Mutating a minibinder against a bacterial redoxin

The target was a bacterial redoxin with this sequence: MMNYRLASLVTMLAVAFFSAMPNQVLASGQALEEAKALLKGEMAKFQLHDEPRELPYIAVTDEAGNPVSLADFSGRVVLLNIWATWCAPCVAEMPSLNALQERAAGTEFDVVPLSVDRGSVVVQKFYNQHELRHLLIFMDEAGNSVSELEVGGLPTSILIDHNGREVGRFEGDANWNSDDVIRLIGAYVRAARRQDS

The starting minibinder was: DDDDVVFRDSDLRVRVRDLNGPDDPNHPVRALIIRKGPGHYRVYIYPPRKPGTYRYRVRFELPNSVTEAEVELKPGETAEYEVSD

Folding the sequences together gives this model.
Amino acid sequence: MMNYRLASLVTMLAVAFFSAMPNQVLASGQALEEAKALLKGEMAKFQLHDEPRELPYIAVTDEAGNPVSLADFSGRVVLLNIWATWCAPCVAEMPSLNALQERAAGTEFDVVPLSVDRGSVVVQKFYNQHELRHLLIFMDEAGNSVSELEVGGLPTSILIDHNGREVGRFEGDANWNSDDVIRLIGAYVRAARRQDS
Amino acid sequence: DDDDVVFRDSDLRVRVRDLNGPDDPNHPVRALIIRKGPGHYRVYIYPPRKPGTYRYRVRFELPNSVTEAEVELKPGETAEYEVSD
């Protein structure tokens, strides 16, 4: 079904079918095919799913204590990063996540760093010490994100499409400011823009 | 326009002008746009973490409306807006 439009060049000639798949399905399928060709270099270990997966409800708070949910990012592509200040490989990659967010300014993409630290004060101090000036802070309010998201270790980064579904994940640290990352994320941002046009 | 920081989601543009002077790229304002439905948004504005008092003009541009607000924020505060076309 998802390849219906791509497989049917003849179907474009037979427009009378009115058989266009829903924009969400068509955009996801095209992004999946583009993403498969981009799993190289820094993203070679990215675990791309055969189909987008629904995410459980995860309650978070932002740095000011406002309640937010992962569903609130619908319409945007999200890199959800599960981390902690005491996790050495998490710390090592945070500058690249900050740089990625800076490069993505003004686009339909956000980095969502979700800390599993017990309090926001330690995270705020960490951000100041490491000059993480472009990233927001999100706290795992219920303390259950690791279990609910089935995270095996920290850091884990989950790529979420504009429909709020997990398209894949990356276990361990990476250079998130690499061209390989930009190309992979770009496939999903283009899908989001196609549905808004 | 060159001094404005722009955030966007679908048909919404959020323009943030620092009323105290040109935007400092080393201490950026940040925003979170939540789409509530077609033409309906919640927007949070976060000031830089550097100590200070930050005054902004925030302009919300939709296909059929333009609205503005002014806000004064200190680190740790946010401004919250509900925006509809």

All structures were computed, and each mutation's effect on binding was judged by scoring those predicted complexes, with nothing measured.

The first candidate combined His27Arg and Thr78Val, in binder loops where His27 rested on the target's Arg133 and Thr78 on its Ala64. The pair was predicted to be neutral, so the starting design remained the incumbent. Val78 still met Ala64, as suits a side chain shaped like threonine, while Arg27 found no steady partner. The histidine's contact was apparently dispensable.

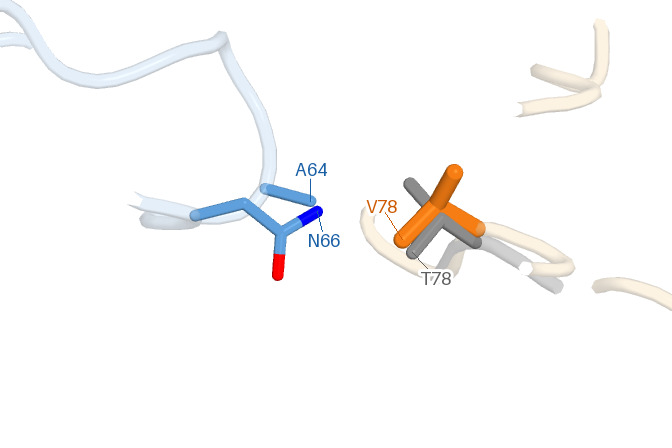
Thr78Val beside the target's Ala64 and Asn66, with the old side chain in gray, the new one in orange and target residues in blue. Each close-up shows one of several predicted models, with close polar atoms joined by dashes; the text follows the consensus of the predictions, so the two can differ.

Next came Leu32Arg and Tyr46Trp, on neighboring binder strands. Leu32 lay against the target's Phe73 and Phe138, while Tyr46 hydrogen-bonded to its Asp62 and packed against Asp62, Glu63 and Leu136. This candidate was far inferior by the score, and no reliable binding pose emerged. Putting a charge against two phenylalanines was probably costly, and tryptophan is bulkier than tyrosine and lacks its hydroxyl, so either change could have been responsible.

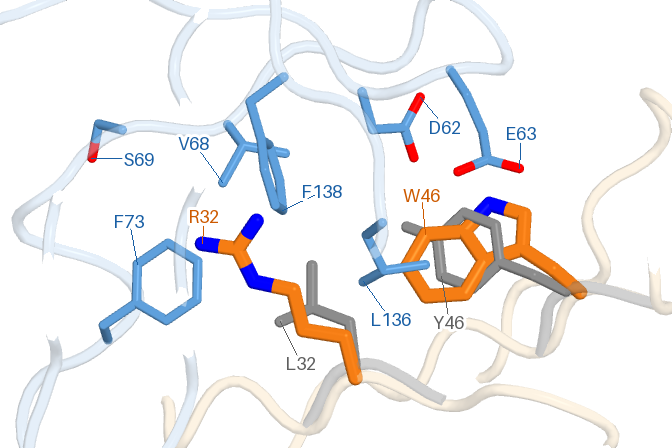
Leu32Arg and Tyr46Trp, overlaid on the incumbent's pose, with target residues including Asp62, Phe73, Leu136 and Phe138.

Ser10Arg and Tyr44Ile altered a loop serine touching the target's Asp196 and a strand tyrosine resting on its Asn66. Together they were expected to enhance affinity, and this candidate became the incumbent. Arg10 stayed against Asp196 and added a hydrogen bond to the target's Ser74 backbone, whereas Ile44 only grazed Asp62 and Asn66. The binder also shifted, bonding its Arg42 to the target's Pro67 backbone and giving up some packing on Gly106 and His134. Either arginine's reach or the room freed by removing the tyrosine might have helped.

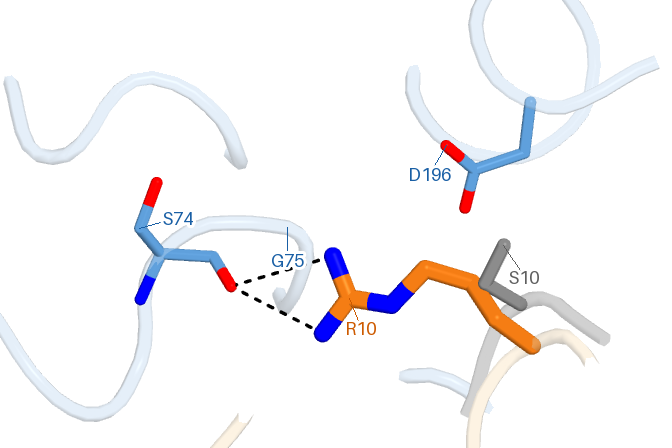
Ser10Arg with the target's Ser74, Gly75 and Asp196.

His27Asn and Thr78Ser followed. In the incumbent, His27 only brushed the target's Arg133, and Thr78 hydrogen-bonded to its Asn66. The pair was predicted to be beneficial and was carried forward. Asn27 touched Arg133 just as lightly, and Ser78 kept the bond through its own hydroxyl. The one addition was the binder's Lys50 coming close to Arg133, a meeting of like charges, so the contacts did not explain the gain.

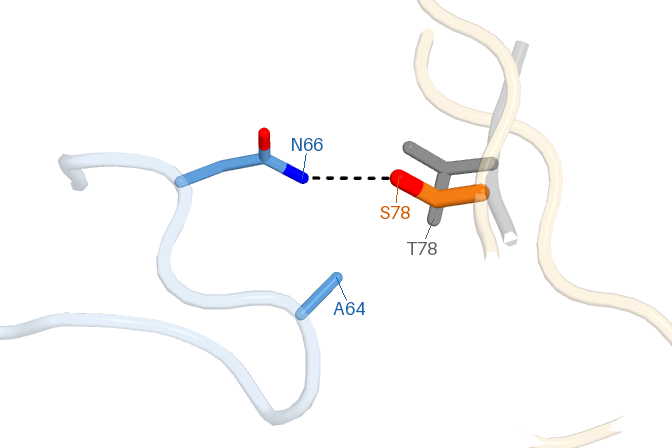
Thr78Ser near the target's Ala64 and Asn66.

Arg30Val and Lys50Tyr replaced two positive binder residues. Arg30, on a strand, formed a salt bridge with the target's Glu63 and packed on its Leu136, while Lys50 lay against Arg133. The predicted effect was strongly deleterious. Val30 retained the Leu136 contact without the bridge, and Tyr50 scarcely reached the target's Asn128 and Arg133. The pose moved, separating the binder's Leu32 from the target's Val68. Losing arginine's length and charge may have outweighed any relief of repulsion at position 50.

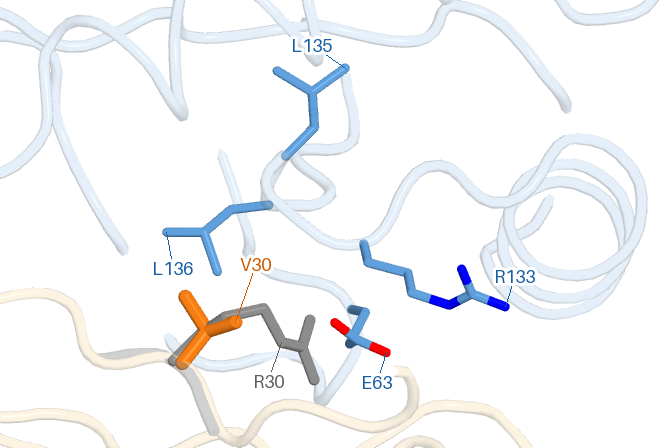
Arg30Val with the target's Glu63, Arg133, Leu135 and Leu136.

Another candidate paired Arg30Trp with Arg42Glu, changing the arginine that met the target's Glu63 and Leu136 and the one bonded to its Pro67 backbone. It scored far below the incumbent and yielded no trustworthy pose. Tryptophan cannot form a salt bridge, and glutamate cannot donate a side-chain hydrogen bond to a backbone carbonyl. Both mutations also made the binder more negative, plausibly a liability opposite the target's Asp62, Glu63 and Asp72.

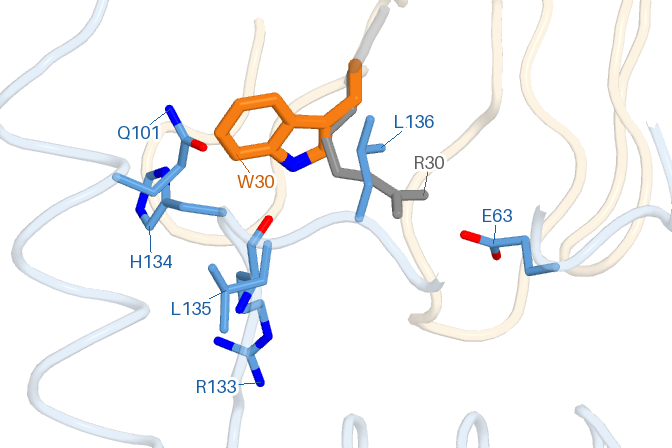
Arg30Trp, overlaid on the incumbent's pose, with target residues including Glu63, His134 and Leu136.

Asn26Asp and Glu80Val came next. Asn26, in a loop, made a backbone hydrogen bond with the target's Arg133, and Glu80, on a strand, just skimmed its Asn66. These mutations were predicted to be helpful, giving a new incumbent. Yet Asp26 and Val80 touched those same partners only faintly, the binder's Arg42 lost its bond to Pro67, and its Tyr46 stopped packing on Glu63. Moving a negative charge away from the target's acidic stretch and toward Arg133 may have been favorable, though no new contact confirmed this.

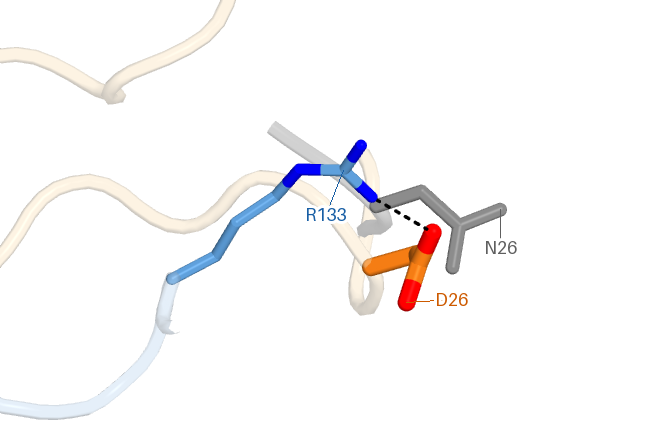
Asn26Asp beside the target's Arg133.

Lys50Arg and Val80Ala changed the lysine lying against the target's Arg133 and the valine grazing its Asn66. This candidate was inferior by the score. Arg50 kept both the packing and the like-charge approach, while Ala80 had no lasting target contact. Alanine suits a strand less well than valine, which might have mattered, but the contacts changed too little to settle the cause.

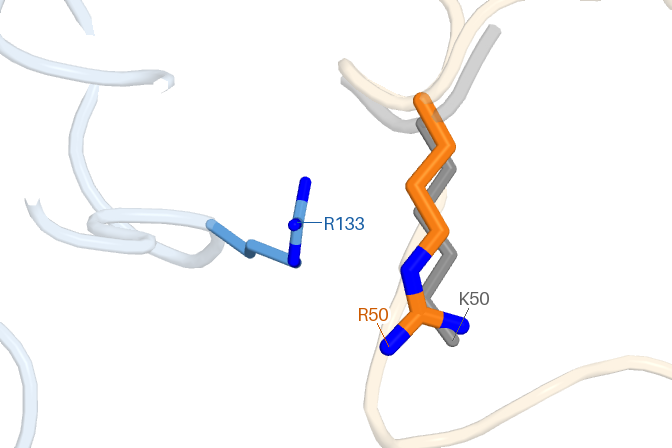
Lys50Arg next to the target's Arg133.

With Asp26Glu and Leu32Glu, the residues replaced were an aspartate in marginal contact with the target's Arg133 and the leucine nestled against its Val68, Phe73 and Phe138. The pair was expected to reduce affinity sharply, and the complex could not be modelled with confidence. Leu32Glu was the likelier cause, since a carboxylate gives up favorable interactions with water when pressed against nonpolar groups. Charges of both signs at position 32 had now accompanied the loss of a dependable pose.

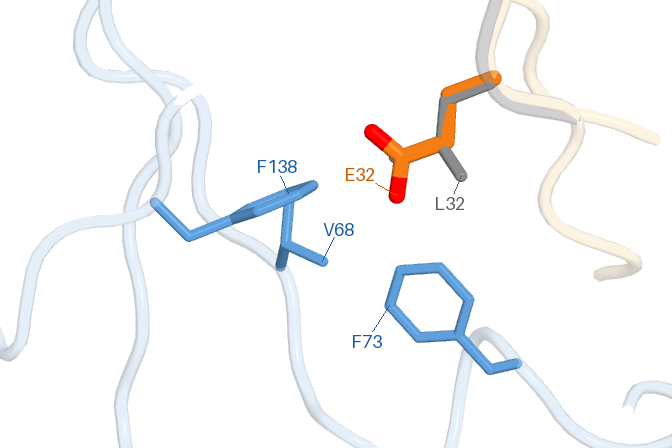
Leu32Glu, overlaid on the incumbent's pose, with the target's Val68, Phe73 and Phe138.

Pro25Asn and Arg49Glu both fell in binder loops. Pro25 lightly touched the target's His134. Arg49 made a salt bridge with its Glu63, packed on Tyr127 and Ile137, and hydrogen-bonded to the backbones of Leu132 and Leu135. The combination was predicted to be harmless, without displacing the incumbent. Asn25 had no steady contact, and Glu49 sat near the like-charged Glu63 while packing on the target's Gln124, Tyr127, Asn128 and Ile137. The binder's Arg30 now bridged to Glu63, and its Leu32 and Tyr46 gained packing, which may have offset the lost Arg49 bonds and the departure of Pro28 from the target.

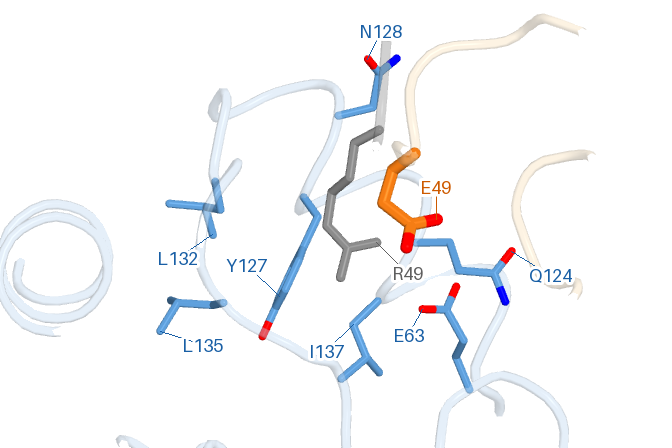
Arg49Glu among target residues including Glu63, Gln124, Tyr127, Asn128 and Ile137.

Asp26Ile was then combined with Tyr46His. Asp26 had little more than a glancing contact with the target's Arg133, whereas Tyr46 bonded to its Asp62 and packed on Asp62 and Leu136. The prediction was a large loss of affinity. Even so, His46 preserved those contacts and added Glu63, and Ile26 packed on Arg133 with a backbone hydrogen bond. The binder's Arg30 traded its hold on the target's His134 and Leu135 for a bridge to Glu63. The smaller ring may have filled the site less well, but the contacts gave no clear explanation.

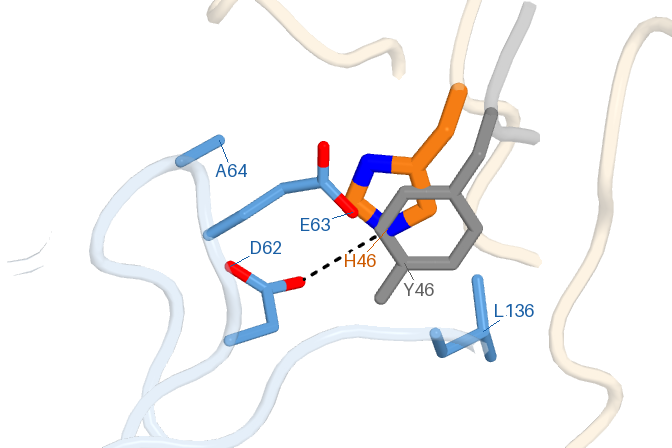
Tyr46His with the target's Asp62, Glu63, Ala64 and Leu136.

Pro28Val and Arg30Tyr involved the binder residues facing the target's loop around His134. Pro28 rested on Arg133 and His134, and Arg30 packed on His134 and Leu136 while bonding to the Leu135 backbone. This pair was predicted to be very harmful. Val28 kept the proline's partners, and Tyr30 stayed on Leu136 but left His134 and Leu135, bonding to the target's Asp110 instead. The binder's Arg49 also lost its bond to Leu132. A weaker grip on the loop's backbone was a plausible cause, as was the loss of proline's rigidity.

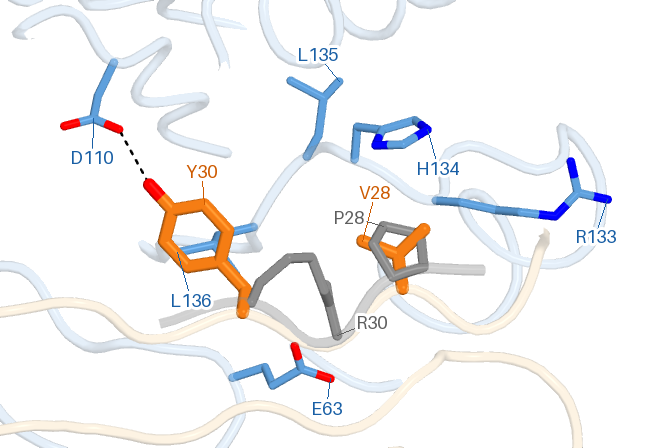
Arg30Tyr and Pro28Val with target residues including Asp110, Arg133, His134, Leu135 and Leu136.

In the candidate carrying Asp26Trp and Ile34Arg, the outgoing residues were the aspartate brushing the target's Arg133 and a strand isoleucine lying on its Asp72. By the score it was greatly inferior. The new contacts looked attractive: Arg34 formed a salt bridge with Asp72, Trp26 packed on Arg133 with a backbone bond, and the binder's Arg8 and Asp9 engaged the target's Arg76. Although the binder's Lys50 left Arg133, the contacts did not account for so large a drop, and the added salt bridges were no guarantee of a better prediction.

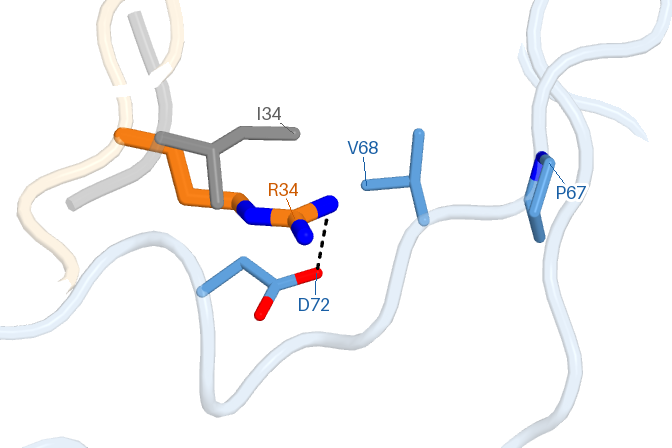
Ile34Arg near the target's Pro67, Val68 and Asp72.

Asp26Val and Arg30Lys again changed the residue skimming the target's Arg133, along with the arginine holding its His134, Leu135 and Leu136. They were expected to reduce affinity. Val26 packed on Arg133 and made a backbone bond to it. Lys30 still met His134 and Leu136 but lost the Leu135 bond, while the binder's Arg49 released Leu132 and its Lys50 left Arg133. The drop was smaller than with valine, tryptophan or tyrosine at position 30, suggesting that a long positive side chain was a partial substitute, although the accompanying mutations differed.

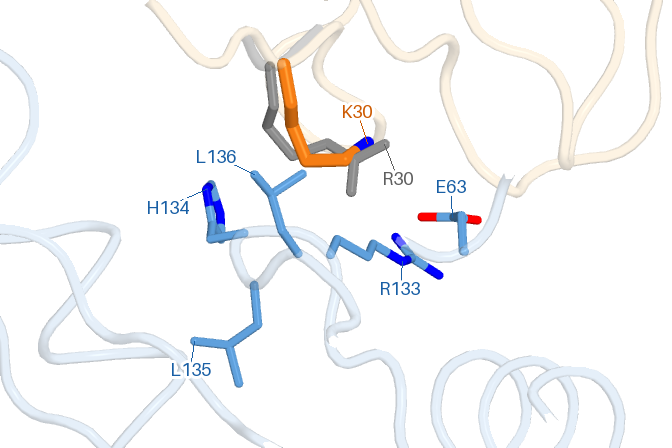
Arg30Lys with target residues including Glu63, His134, Leu135 and Leu136.

Pro28Glu and Tyr46Asn replaced the proline on the target's Arg133 and His134 and the tyrosine on its Asp62 and Leu136. The result was predicted to be severely deleterious. Glu28 made no stable contact, and Asn46 only grazed the target's Glu63 and Ala64. The binder's Arg30 let go of His134 and Leu135, and new salt bridges from Arg30 to Glu63 and from Lys36 to the target's Asp72 did not compensate. Removing both rings probably cost too much close packing.

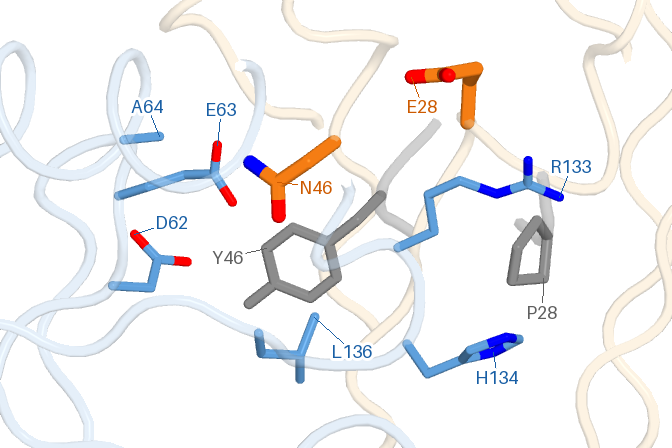
Tyr46Asn and Pro28Glu with target residues including Asp62, Glu63, Ala64, Arg133 and His134.

Leu32Phe and Lys50Gln altered the leucine against the target's Val68, Phe73 and Phe138 and the lysine against its Arg133. This candidate fell far short of the incumbent by the score. Phe32 kept the leucine's partners and also reached the target's Asp72, while Gln50 packed on Arg133 without the charge repulsion. The binder's Arg30 again exchanged its Leu135 bond for a bridge to Glu63. The larger ring may have disturbed the fit, but every candidate replacing Lys50 had scored lower, so that mutation could not be cleared.

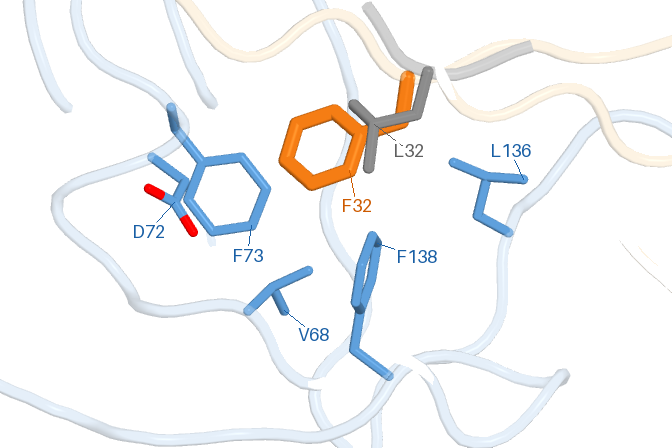
Leu32Phe with the target's Val68, Asp72, Phe73, Leu136 and Phe138.

The best design overall was the incumbent carrying Ser10Arg, Asn26Asp, His27Asn, Tyr44Ile, Thr78Ser and Glu80Val. It was far superior to the start by the score, and its interface was predicted with confidence.

Its sequence was: DDDDVVFRDRDLRVRVRDLNGPDDPDNPVRALIIRKGPGHYRVIIYPPRKPGTYRYRVRFELPNSVTEAEVELKPGESAVYEVSD

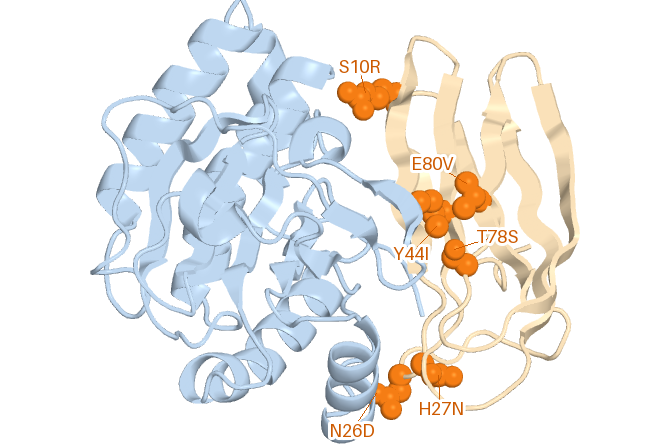
The final complex, with the target in pale blue, the binder in pale orange and the side chains that differ from the start as orange spheres.

Because mutations came in pairs, the preferences at single positions remained inferences. The predictions favored keeping the binder's core contacts: a medium-sized aliphatic Leu32 against the target's Val68, Phe73 and Phe138, an aromatic, hydrogen-bonding Tyr46 on Asp62 and Leu136, and a long, positive Arg30 along His134, Leu135 and Leu136. They also favored retaining the binder's Pro28 and Lys50 by the target's Arg133, and Ile34 on its Asp72. Arg49 was well connected, yet glutamate was tolerated there alongside Pro25Asn.

The predicted gains came at the margins, in pairs that left Ile44 and a small, hydroxyl-bearing Ser78 by the target's Asn66, small polar residues at binder positions 26 and 27, arginine at 10 and valine at 80. The predictions argued against charge or extra bulk at binder position 32, replacing Arg30 or Tyr46, hydrophobic residues at 26, and accepting a new salt bridge as sufficient evidence of improvement.